Mutating an antibody Fv against a bacterial YdcH family protein

A helical surface rich in polar and charged side chains offers an antibody little hydrophobic area to bury. The site on this bacterial YdcH family protein posed that problem: glutamines and histidines lay among lysines and acidic residues, and any polar group covered by the binder had to give up its water.

Target sequence: MPVPHDLLADLHVTADAFQALIDKDQTLHGLHKEYNAKDKEVLAAEKNGTNDAAVTRLRRERLLIKDKIERIIHPPK

Starting Fv: VH: EVKLVESGGGLVKPGGSLKLSCAASGFTSSRYPMSWVRQTADKRLEWVASIFSEEIILYSGSVKGRFTISRDIARNILYLQMSSLRSEDTAMYYCARSKFPSYGFDYWGQGTLVTVSA VL: DVVVTQTPLSLPVSLGDQASISCRSSQSLLYLGNDTLLEWYLQKPGQSPKLLIYKASNRHSGVPDRFSGSGSGTDFTLKISRVEAEDLGVYYCFQSEYVPDTFGGGTKLEIK

Computed backbone of the complex, before any changes:
């Protein structure tokens, strides 16, 4: 069984801190929902033994969403 | 004061296209997540799509690839472009605003009826 | 997909009765811990749905205090302490934690 990817650990934020940011930012809330939906697709593809190219594409899409979240949470100076 | 008015529904053959509009007044729609929700004749409700920003759009699996949600920020209008319509898309289509920051659809329009029939 | 299941499908009552409607989620709706994106809506005949409860237990502005929501995780309940004629219609629960966002099948509150 594929192991769920831990977004909050990757972003270096606590659950309480992330929830507070989502509550103030509709864009961040939408991105978080988008990430969770993509992560579900990745986990399903990994579990089903889907071909390597398809899994790689899904993982890249997930990473792009995470990068957008990271820029909101940790904006460049 | 806050008001949502849908339009553009009608009778369409399978495979056809239709564009729904939702005119918003009393608030700036780009500052809220906006959604389309549909209701079939058996009274079941189905979430269709939400727009959180011009870059963050979510679709139900049943419409992904066939429907496009968008909005005209200057005119305060939300759209749903529907294509490749099927009989299963027959429903009353509601436009809804999400509460911010608390969530929940706090305002709904009256709906516009879409009928997909041969 | 998350399935939310409402029971009962039909709830006949007399005016003044207490009514209770259940919503069960196929997976936990705990959003980052304590905030649960579970709402209740009422659709009266001939009208669009109206928000009653958000985040499982918070009454929307203007909703009478005879309506209360409770629950967390997978099990949620809407209670009406004394049913009035204006409360009749179809009640829906809705989860927006996980895409696709999903409605329950509805519970029709009607007079015995």
């Amino acid at each position: 069984m594929p192991v769920p990817h831990d977004l909050l650990a990757d972003l270096h934020v606590t659950a309480d801190a992330f929830q507070a940011l989502i509550d103030k930012d509709q864009t961040l809330h939408g991105l978080h929902k988008e990430y969770n939906a993509k992560d579900k697709e990745v986990l399903a593809a990994e579990k089903n033994g889907t071909n390597d190219a398809a899994v790689t594409r899904l993982r890249r899409e997930r990473l792009l969403i995470k990068d957008k979240i990271e820029r909101i949470i940790h904006p460049p100076k | 004061e806050v008001k949502l008015v849908e339009s553009g529904g009608g009778l369409v053959k399978p495979g056809g296209s239709l564009k729904l509009s939702c005119a918003a007044s009393g608030f700036t729609s780009s500052r809220y997540p906006m959604s389309w929700v549909r209701q079939t004749a058996d009274k079941r409700l189905e979430w269709v799509a939400s727009i959180f920003s011009e870059e963050i759009i979510l679709y139900s699996g049943s419409v992904k690839g066939r429907f496009t949600i968008s909005r005209d920020i200057a005119r305060n209008i939300l759209y749903l472009q529907m294509s490749s319509l099927r009989s299963e898309d027959t429903a009353m289509y509601y436009c809804a605003r999400s509460k911010f920051p608390s969530y929940g659809f706090d305002y709904w329009g009256q709906g516009t009826l879409v009928t997909v029939s041969a | 997909d998350v399935v939310v299941t409402q029971t009962p499908l039909s709830l006949p009552v007399s005016l003044g009765d207490q009514a209770s409607i259940s919503c069960r989620s196929s997976q936990s709706l705990l959003y980052l811990g304590n905030d649960t994106l579970l709402e209740w809506y009422l659709q009266k005949p001939g009208q669009s749905p109206k928000l009653l409860i958000y985040k499982a237990s918070n009454r929307h502005s203007g909703v009478p205090d005879r309506f209360s929501g409770s629950g967390s995780g997978t099990d949620f309940t809407l209670k009406i302490s004394r049913v009035e004629a204006e409360d009749l219609g179809v009640y829906y629960c809705f989860q927006s934690e996980y895409v696709p966002d999903t409605f329950g099948g509805g519970t029709k509150l009607e007079i015995k």

All structures and outcomes here came from a structure prediction model, and real binding may differ. Antibody residues are marked HC (heavy chain) or LC (light chain) and numbered sequentially along each chain, while unmarked residues belong to the target. Each variant was compared with the parent sequence, the best design up to that point.

1. The first variant combined HC Ile56 to Tyr, HC Pro101 to Ile and HC Tyr103 to Trp, and it scored far below the parent sequence. HC Ile56, in CDR-H2, had rested on Thr27, Gly30 and Leu31. In CDR-H3, HC Pro101 had grazed Asp23, while HC Tyr103 had packed on His29 and hydrogen-bonded to the Ile22 backbone. The variant could not be placed reliably on the target. Larger side chains may have crowded the helix, but no single mutation could be blamed.

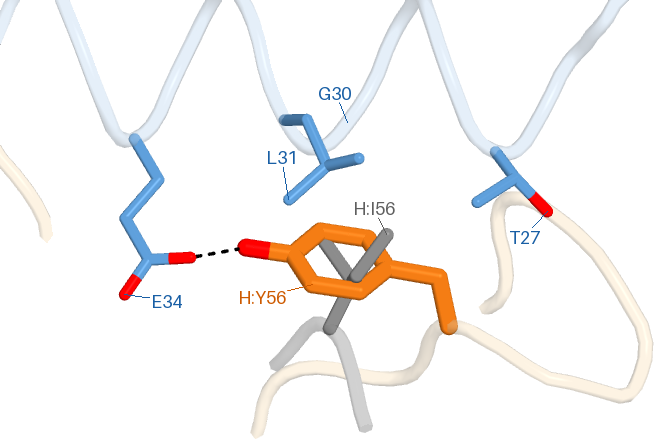
HC Ile56 to Tyr beside Thr27, Gly30, Leu31 and Glu34, with the old side chain in gray, the new one in orange and target residues in blue. These views use one predicted model apiece and draw its polar contacts as dashes; only those that persist from model to model count as bonds in the text.

2. HC Phe52 to Thr, LC Asp35 to Ser and LC Leu37 to Ser were together predicted to weaken binding greatly. HC Phe52, in CDR-H2, had covered His29 and Gly30 and made a backbone hydrogen bond with Gln26. In CDR-L1, LC Asp35 had lain against Gln19, and LC Leu37 had just reached His29. No dependable binding mode emerged. Glycine leaves a flat patch on a helix that suits a ring, so losing the phenylalanine was one plausible cause.

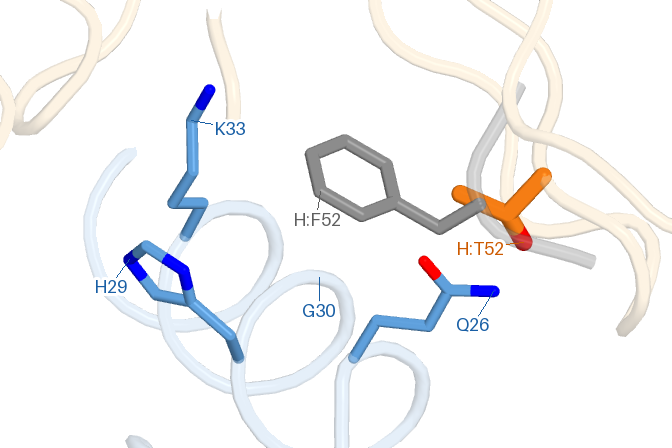
HC Phe52 to Thr near Gln26, His29, Gly30 and Lys33.

3. LC Tyr31 to Gly was predicted to be neutral, and the parent sequence was kept. This CDR-L1 tyrosine had packed on Ile22 and His32 and hydrogen-bonded to the latter, whereas the glycine only brushed Pro4. The contacts did not explain why so large a loss cost so little.

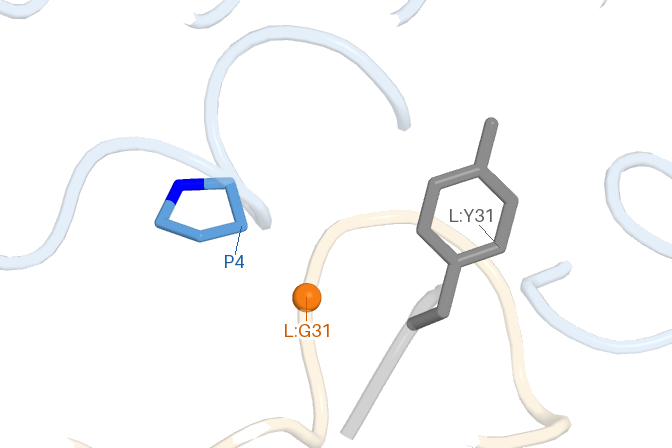
LC Tyr31 to Gly near Pro4, with the old binder laid onto the new pose.

4. With LC Leu32 to Tyr and LC Val99 to Asn, predicted affinity fell. LC Leu32 had sat against Leu8, Phe18 and Gln19, a partly hydrophobic patch. The tyrosine kept Leu8 but traded the others for Ala15 and His32. In CDR-L3, LC Asn99 kept the valine's contact with Ala37 and lost Lys33, while HC Ile56 slipped off Thr27. The aliphatic side chains probably fitted better, though the two mutations were not separated.

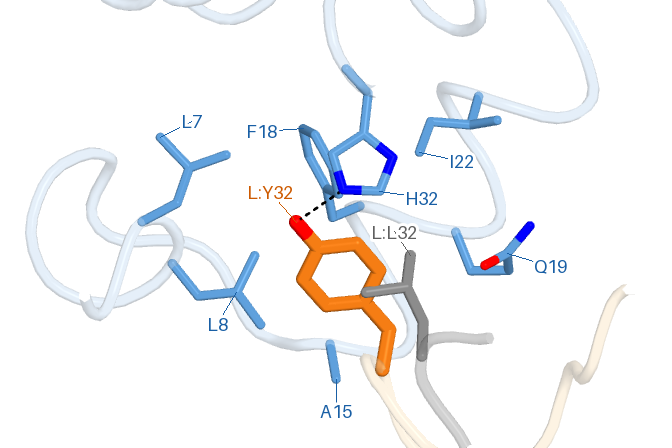
LC Leu32 to Tyr among Leu8, Ala15, Phe18, Gln19 and His32.

5. A variant carrying LC Gly33 to Ser and LC Asp35 to Asn scored above the parent sequence and replaced it. LC Ser33 packed on Gln19, where the glycine had made no lasting contact. LC Asp35 had touched Gln19 but also lay near Asp23, and the asparagine held no stable contact in this model. An amide preserves the size of aspartate without its charge, so relief of repulsion, the serine's packing or both could have helped.

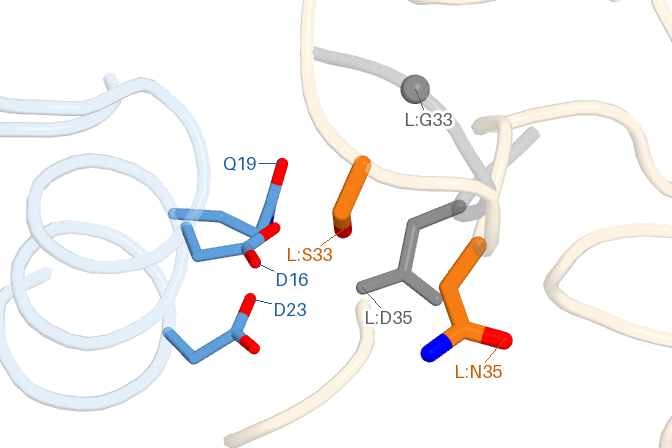
LC Asp35 to Asn and LC Gly33 to Ser near Asp16, Gln19 and Asp23.

6. HC Pro33 to Ser scored level with the parent sequence and was not adopted. In CDR-H1, the proline's packing on Gln26 gave way to a backbone hydrogen bond with the same residue, and HC Phe100 lost touch with Lys24. The gain and losses apparently balanced.

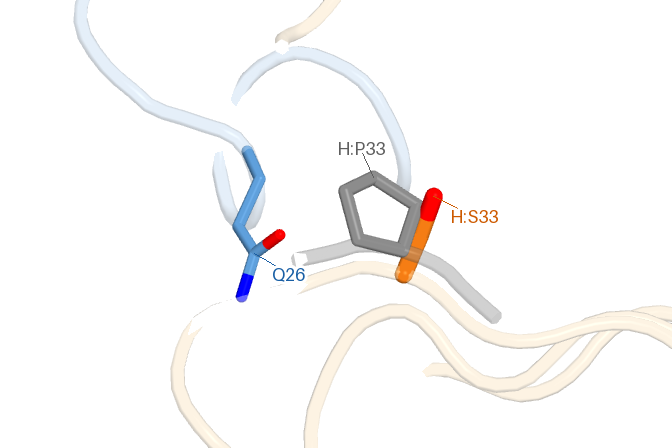
HC Pro33 to Ser beside Gln26.

7. HC Tyr32 to Trp, HC Leu58 to Trp and LC Val99 to Ser were predicted to be strongly deleterious as a set. HC Tyr32 had made a backbone hydrogen bond with Gln26, HC Leu58 had packed on Lys33 and Glu34, and LC Val99 on Lys33 and Ala37. The model found no convincing complex. Leucine and valine can lie against the carbon stems of charged side chains, and a bulky indole or a small hydroxyl may have spoiled that fit.

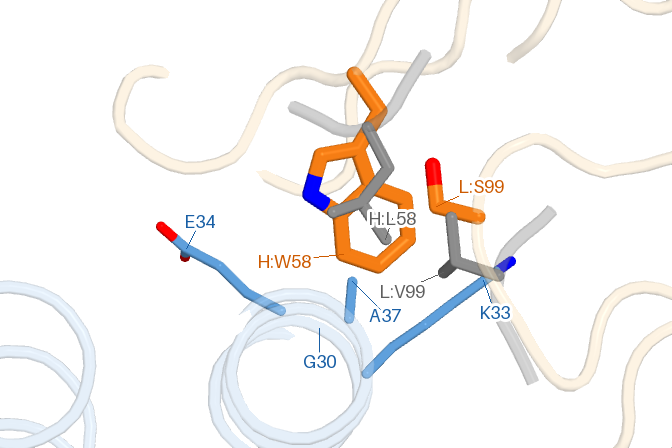
HC Leu58 to Trp and LC Val99 to Ser near Gly30, Lys33, Glu34 and Ala37.

8. For HC Tyr32 to Phe, HC Phe52 to Leu and HC Tyr103 to Arg, predicted affinity fell steeply. HC Leu52 only skimmed Gly30, where the ring had spanned His29, Gly30 and Lys33, and its backbone bond with Gln26 was gone. HC Phe32 no longer held Gln26, nor did HC Ser30, and HC Arg103 kept none of the tyrosine's contacts with Ile22 and His29. HC Lys64 also came near the like-charged Lys38. The heavy chain seemed to have loosened broadly, with no one mutation clearly responsible.

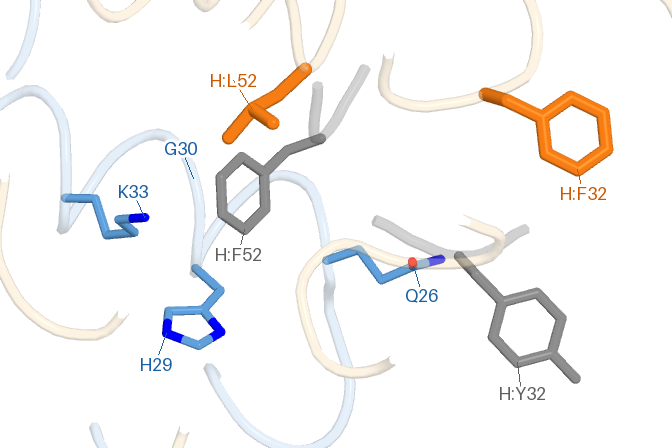
HC Phe52 to Leu and HC Tyr32 to Phe near Gln26, His29, Gly30 and Lys33.

9. Pairing HC Pro33 to Phe with LC Tyr31 to Ala gave a variant that scored far below the parent sequence. The proline had packed on Gln26 and the tyrosine on His32, and without them the pose was uncertain. Since glycine had been tolerated at LC position 31, and serine at HC position 33, crowding of Gln26 by the new ring was the likelier explanation, though it was not tested alone.

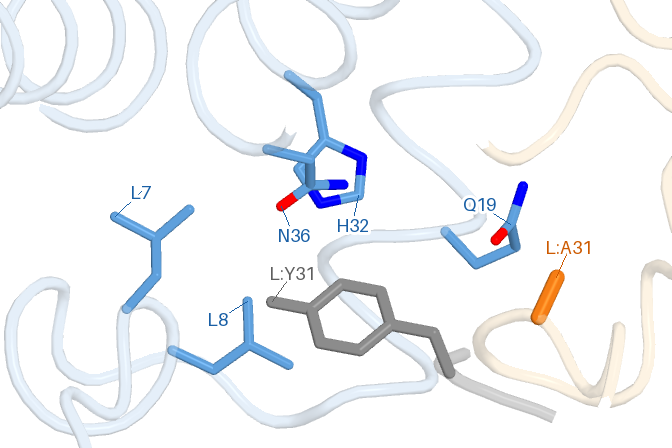
LC Tyr31 to Ala near Leu7, Leu8, Gln19, His32 and Asn36.

10. HC Phe52 to Tyr was predicted to strengthen binding and entered the parent sequence. The ring stayed on His29 and Gly30, the backbone bond with Gln26 survived, and packing on Lys33 became a hydrogen bond. The gain came even though HC Ser30 and HC Tyr32 lost their bonds with Gln26 and LC Asp1 lost its salt bridge with Lys40. Tyrosine probably suited this spot by offering both a flat face for the helix and a hydroxyl for the lysine.

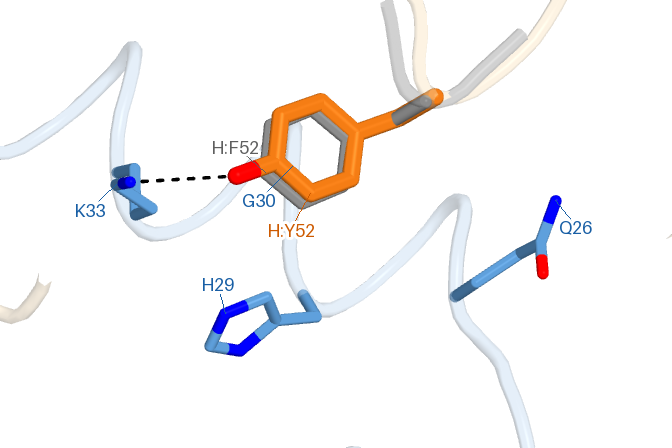
HC Phe52 to Tyr beside Gln26, His29, Gly30 and Lys33.

11. LC Asn35 to Leu was predicted to be deleterious. The asparagine had by then settled against Gln19, and leucine packed there too. HC Tyr103 gained a bond to the Ile22 backbone, but LC Ser33 left Gln19, LC Leu32 left Ala15 and HC Ser53 left Thr27. A hydrophobic side chain may have fitted poorly in these polar surroundings and disturbed the loop.

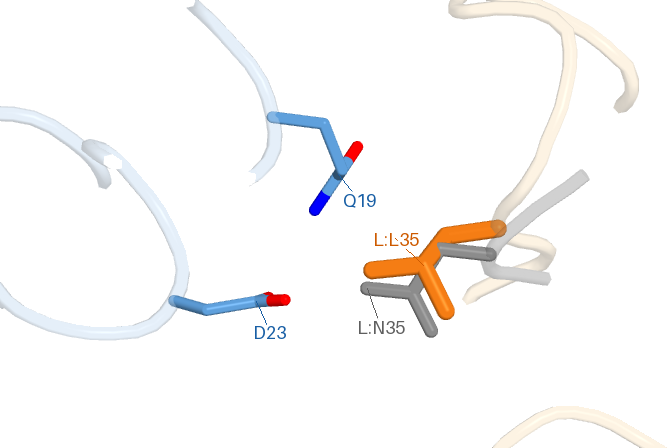
LC Asn35 to Leu near Gln19 and Asp23.

12. Predicted affinity rose with HC Ile56 to Val, which was carried forward. Both side chains packed on Gly30 and Leu31, so the contacts did not account for the gain. Valine is shorter by one carbon and may simply have fitted more easily against the helix.

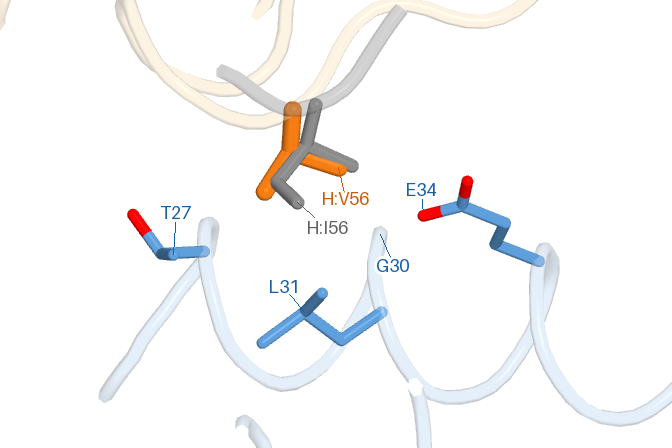
HC Ile56 to Val near Thr27, Gly30, Leu31 and Glu34.

13. HC Ser53 to Asp, LC Leu37 to Tyr and LC Asp101 to Glu were jointly predicted to be beneficial, and all joined the parent sequence. HC Asp53 kept the serine's hydrogen bond and packing with Thr27, and LC Glu101 kept the CDR-L3 salt bridge with Lys33. LC Tyr37 packed on His29, which leucine had hardly reached, and hydrogen-bonded to Gln19. Nearby, HC Tyr103 gained a bond to His29 and LC Tyr31 met Gln19, while HC Tyr52 shifted its packing from His29 to Lys33 and LC Val99 left Lys33. The new tyrosine changed its contacts most, but its share of the gain was not isolated.

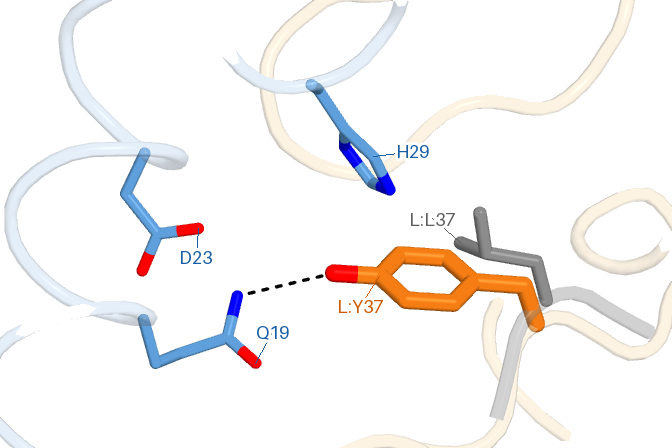
LC Leu37 to Tyr beside Gln19, Asp23 and His29.

14. Introducing HC Tyr52 to Leu, LC Tyr37 to Leu and LC Glu101 to Pro was predicted to weaken binding severely. The mutations removed the ring over Gly30, the ring against His29, the hydroxyls that had reached Lys33 and Gln19, and the carboxylate paired with Lys33. No trustworthy pose remained. Stripping Lys33 of both these polar partners may have been especially costly.

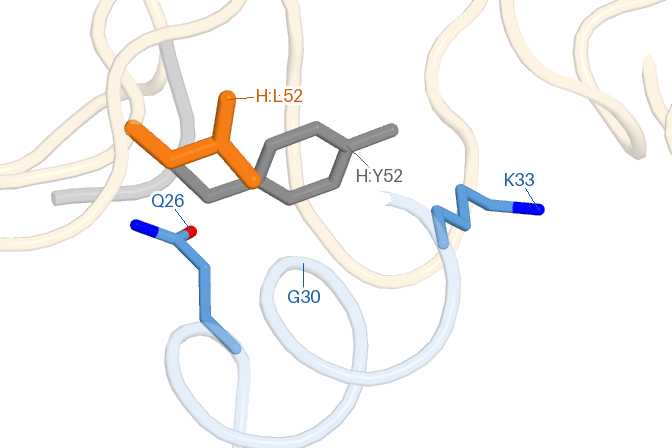
HC Tyr52 to Leu near Gln26, Gly30 and Lys33.

15. LC Tyr37 to Arg, made alone, scored far below the parent sequence. The arginine still packed on His29 and formed a salt bridge with Asp23, but the hydrogen bond to Gln19 was lost. HC Tyr103 lost its bond to His29, HC Phe100 left Asp23, and HC Tyr52 moved from Lys33 back to His29, although HC Ser30 and HC Tyr32 regained Gln26. The new ion pair apparently could not pay for burying a charge and rearranging its neighbours.

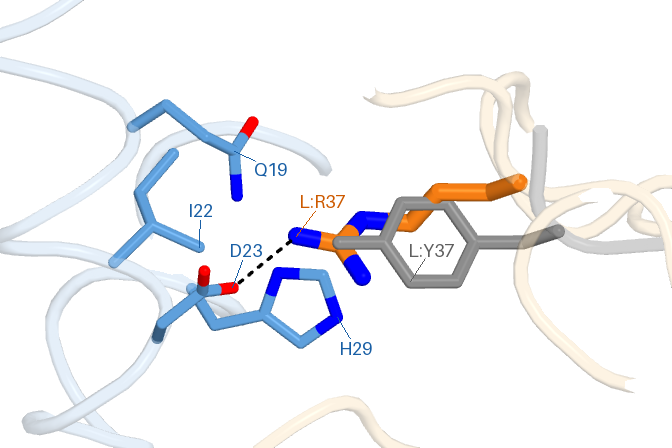
LC Tyr37 to Arg among Gln19, Ile22, Asp23 and His29.

16. With HC Asp53 to Tyr and LC Leu32 to Asp, predicted affinity fell sharply. HC Tyr53 packed on Gln26 instead of Thr27 and made backbone hydrogen bonds with both. LC Asp32 lost the leucine's contact with Phe18 and scarcely reached Gln19. HC Tyr52 gave up its bond with Gln26 and its packing on Lys33, and HC Phe100 left Asp23, although a few contacts formed elsewhere. A carboxylate facing a hydrophobic patch was a likely liability, but the bulk at HC position 53 may also have contributed.

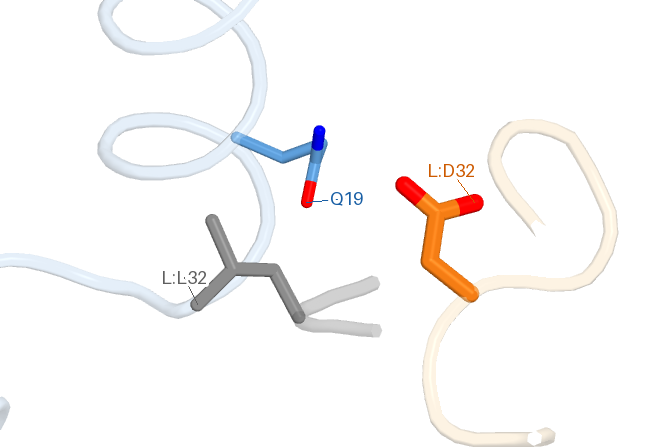
LC Leu32 to Asp near Gln19, with the old binder laid onto the new pose.

The best design was variant 13, which scored far above the starting Fv and had a confidently modelled interface. It carried HC Phe52 to Tyr, HC Ser53 to Asp, HC Ile56 to Val, LC Gly33 to Ser, LC Asp35 to Asn, LC Leu37 to Tyr and LC Asp101 to Glu.

Final Fv: VH: EVKLVESGGGLVKPGGSLKLSCAASGFTSSRYPMSWVRQTADKRLEWVASIYDEEVILYSGSVKGRFTISRDIARNILYLQMSSLRSEDTAMYYCARSKFPSYGFDYWGQGTLVTVSA VL: DVVVTQTPLSLPVSLGDQASISCRSSQSLLYLSNNTYLEWYLQKPGQSPKLLIYKASNRHSGVPDRFSGSGSGTDFTLKISRVEAEDLGVYYCFQSEYVPETFGGGTKLEIK

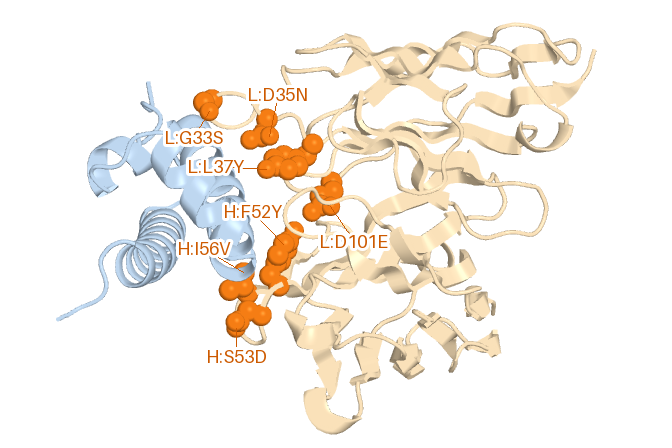
The whole final complex, with the target in pale blue, the binder in pale orange and side chains that differ from the start as orange spheres.

Against this target, the predictions favored an interface built around Gln19, Gln26, His29, Gly30 and Lys33. On the heavy chain, that meant tyrosine at position 52 to cover Gly30 and bond to Lys33, a small residue at 33 beside Gln26, a short polar one at 53 for Thr27, and valine at 56 against Gly30 and Leu31. HC Leu58, HC Phe100 and HC Tyr103 stayed in place, though none was tested alone. On the light chain, the preferred design had leucine at 32 against Phe18, small neutral polar residues at 33 and 35 near Asp16 and Gln19, tyrosine at 37 linking Gln19 and His29, valine at 99 on Ala37, and an acid at 101 for Lys33.

The predictions disfavored arginine at LC position 37, even with a salt bridge, and leucine at LC position 35. Less certainly, because these mutations came in groups, they argued against removing the ring at HC position 52, putting large aromatics at HC positions 33, 53, 56 or 58, and placing a charge against Phe18.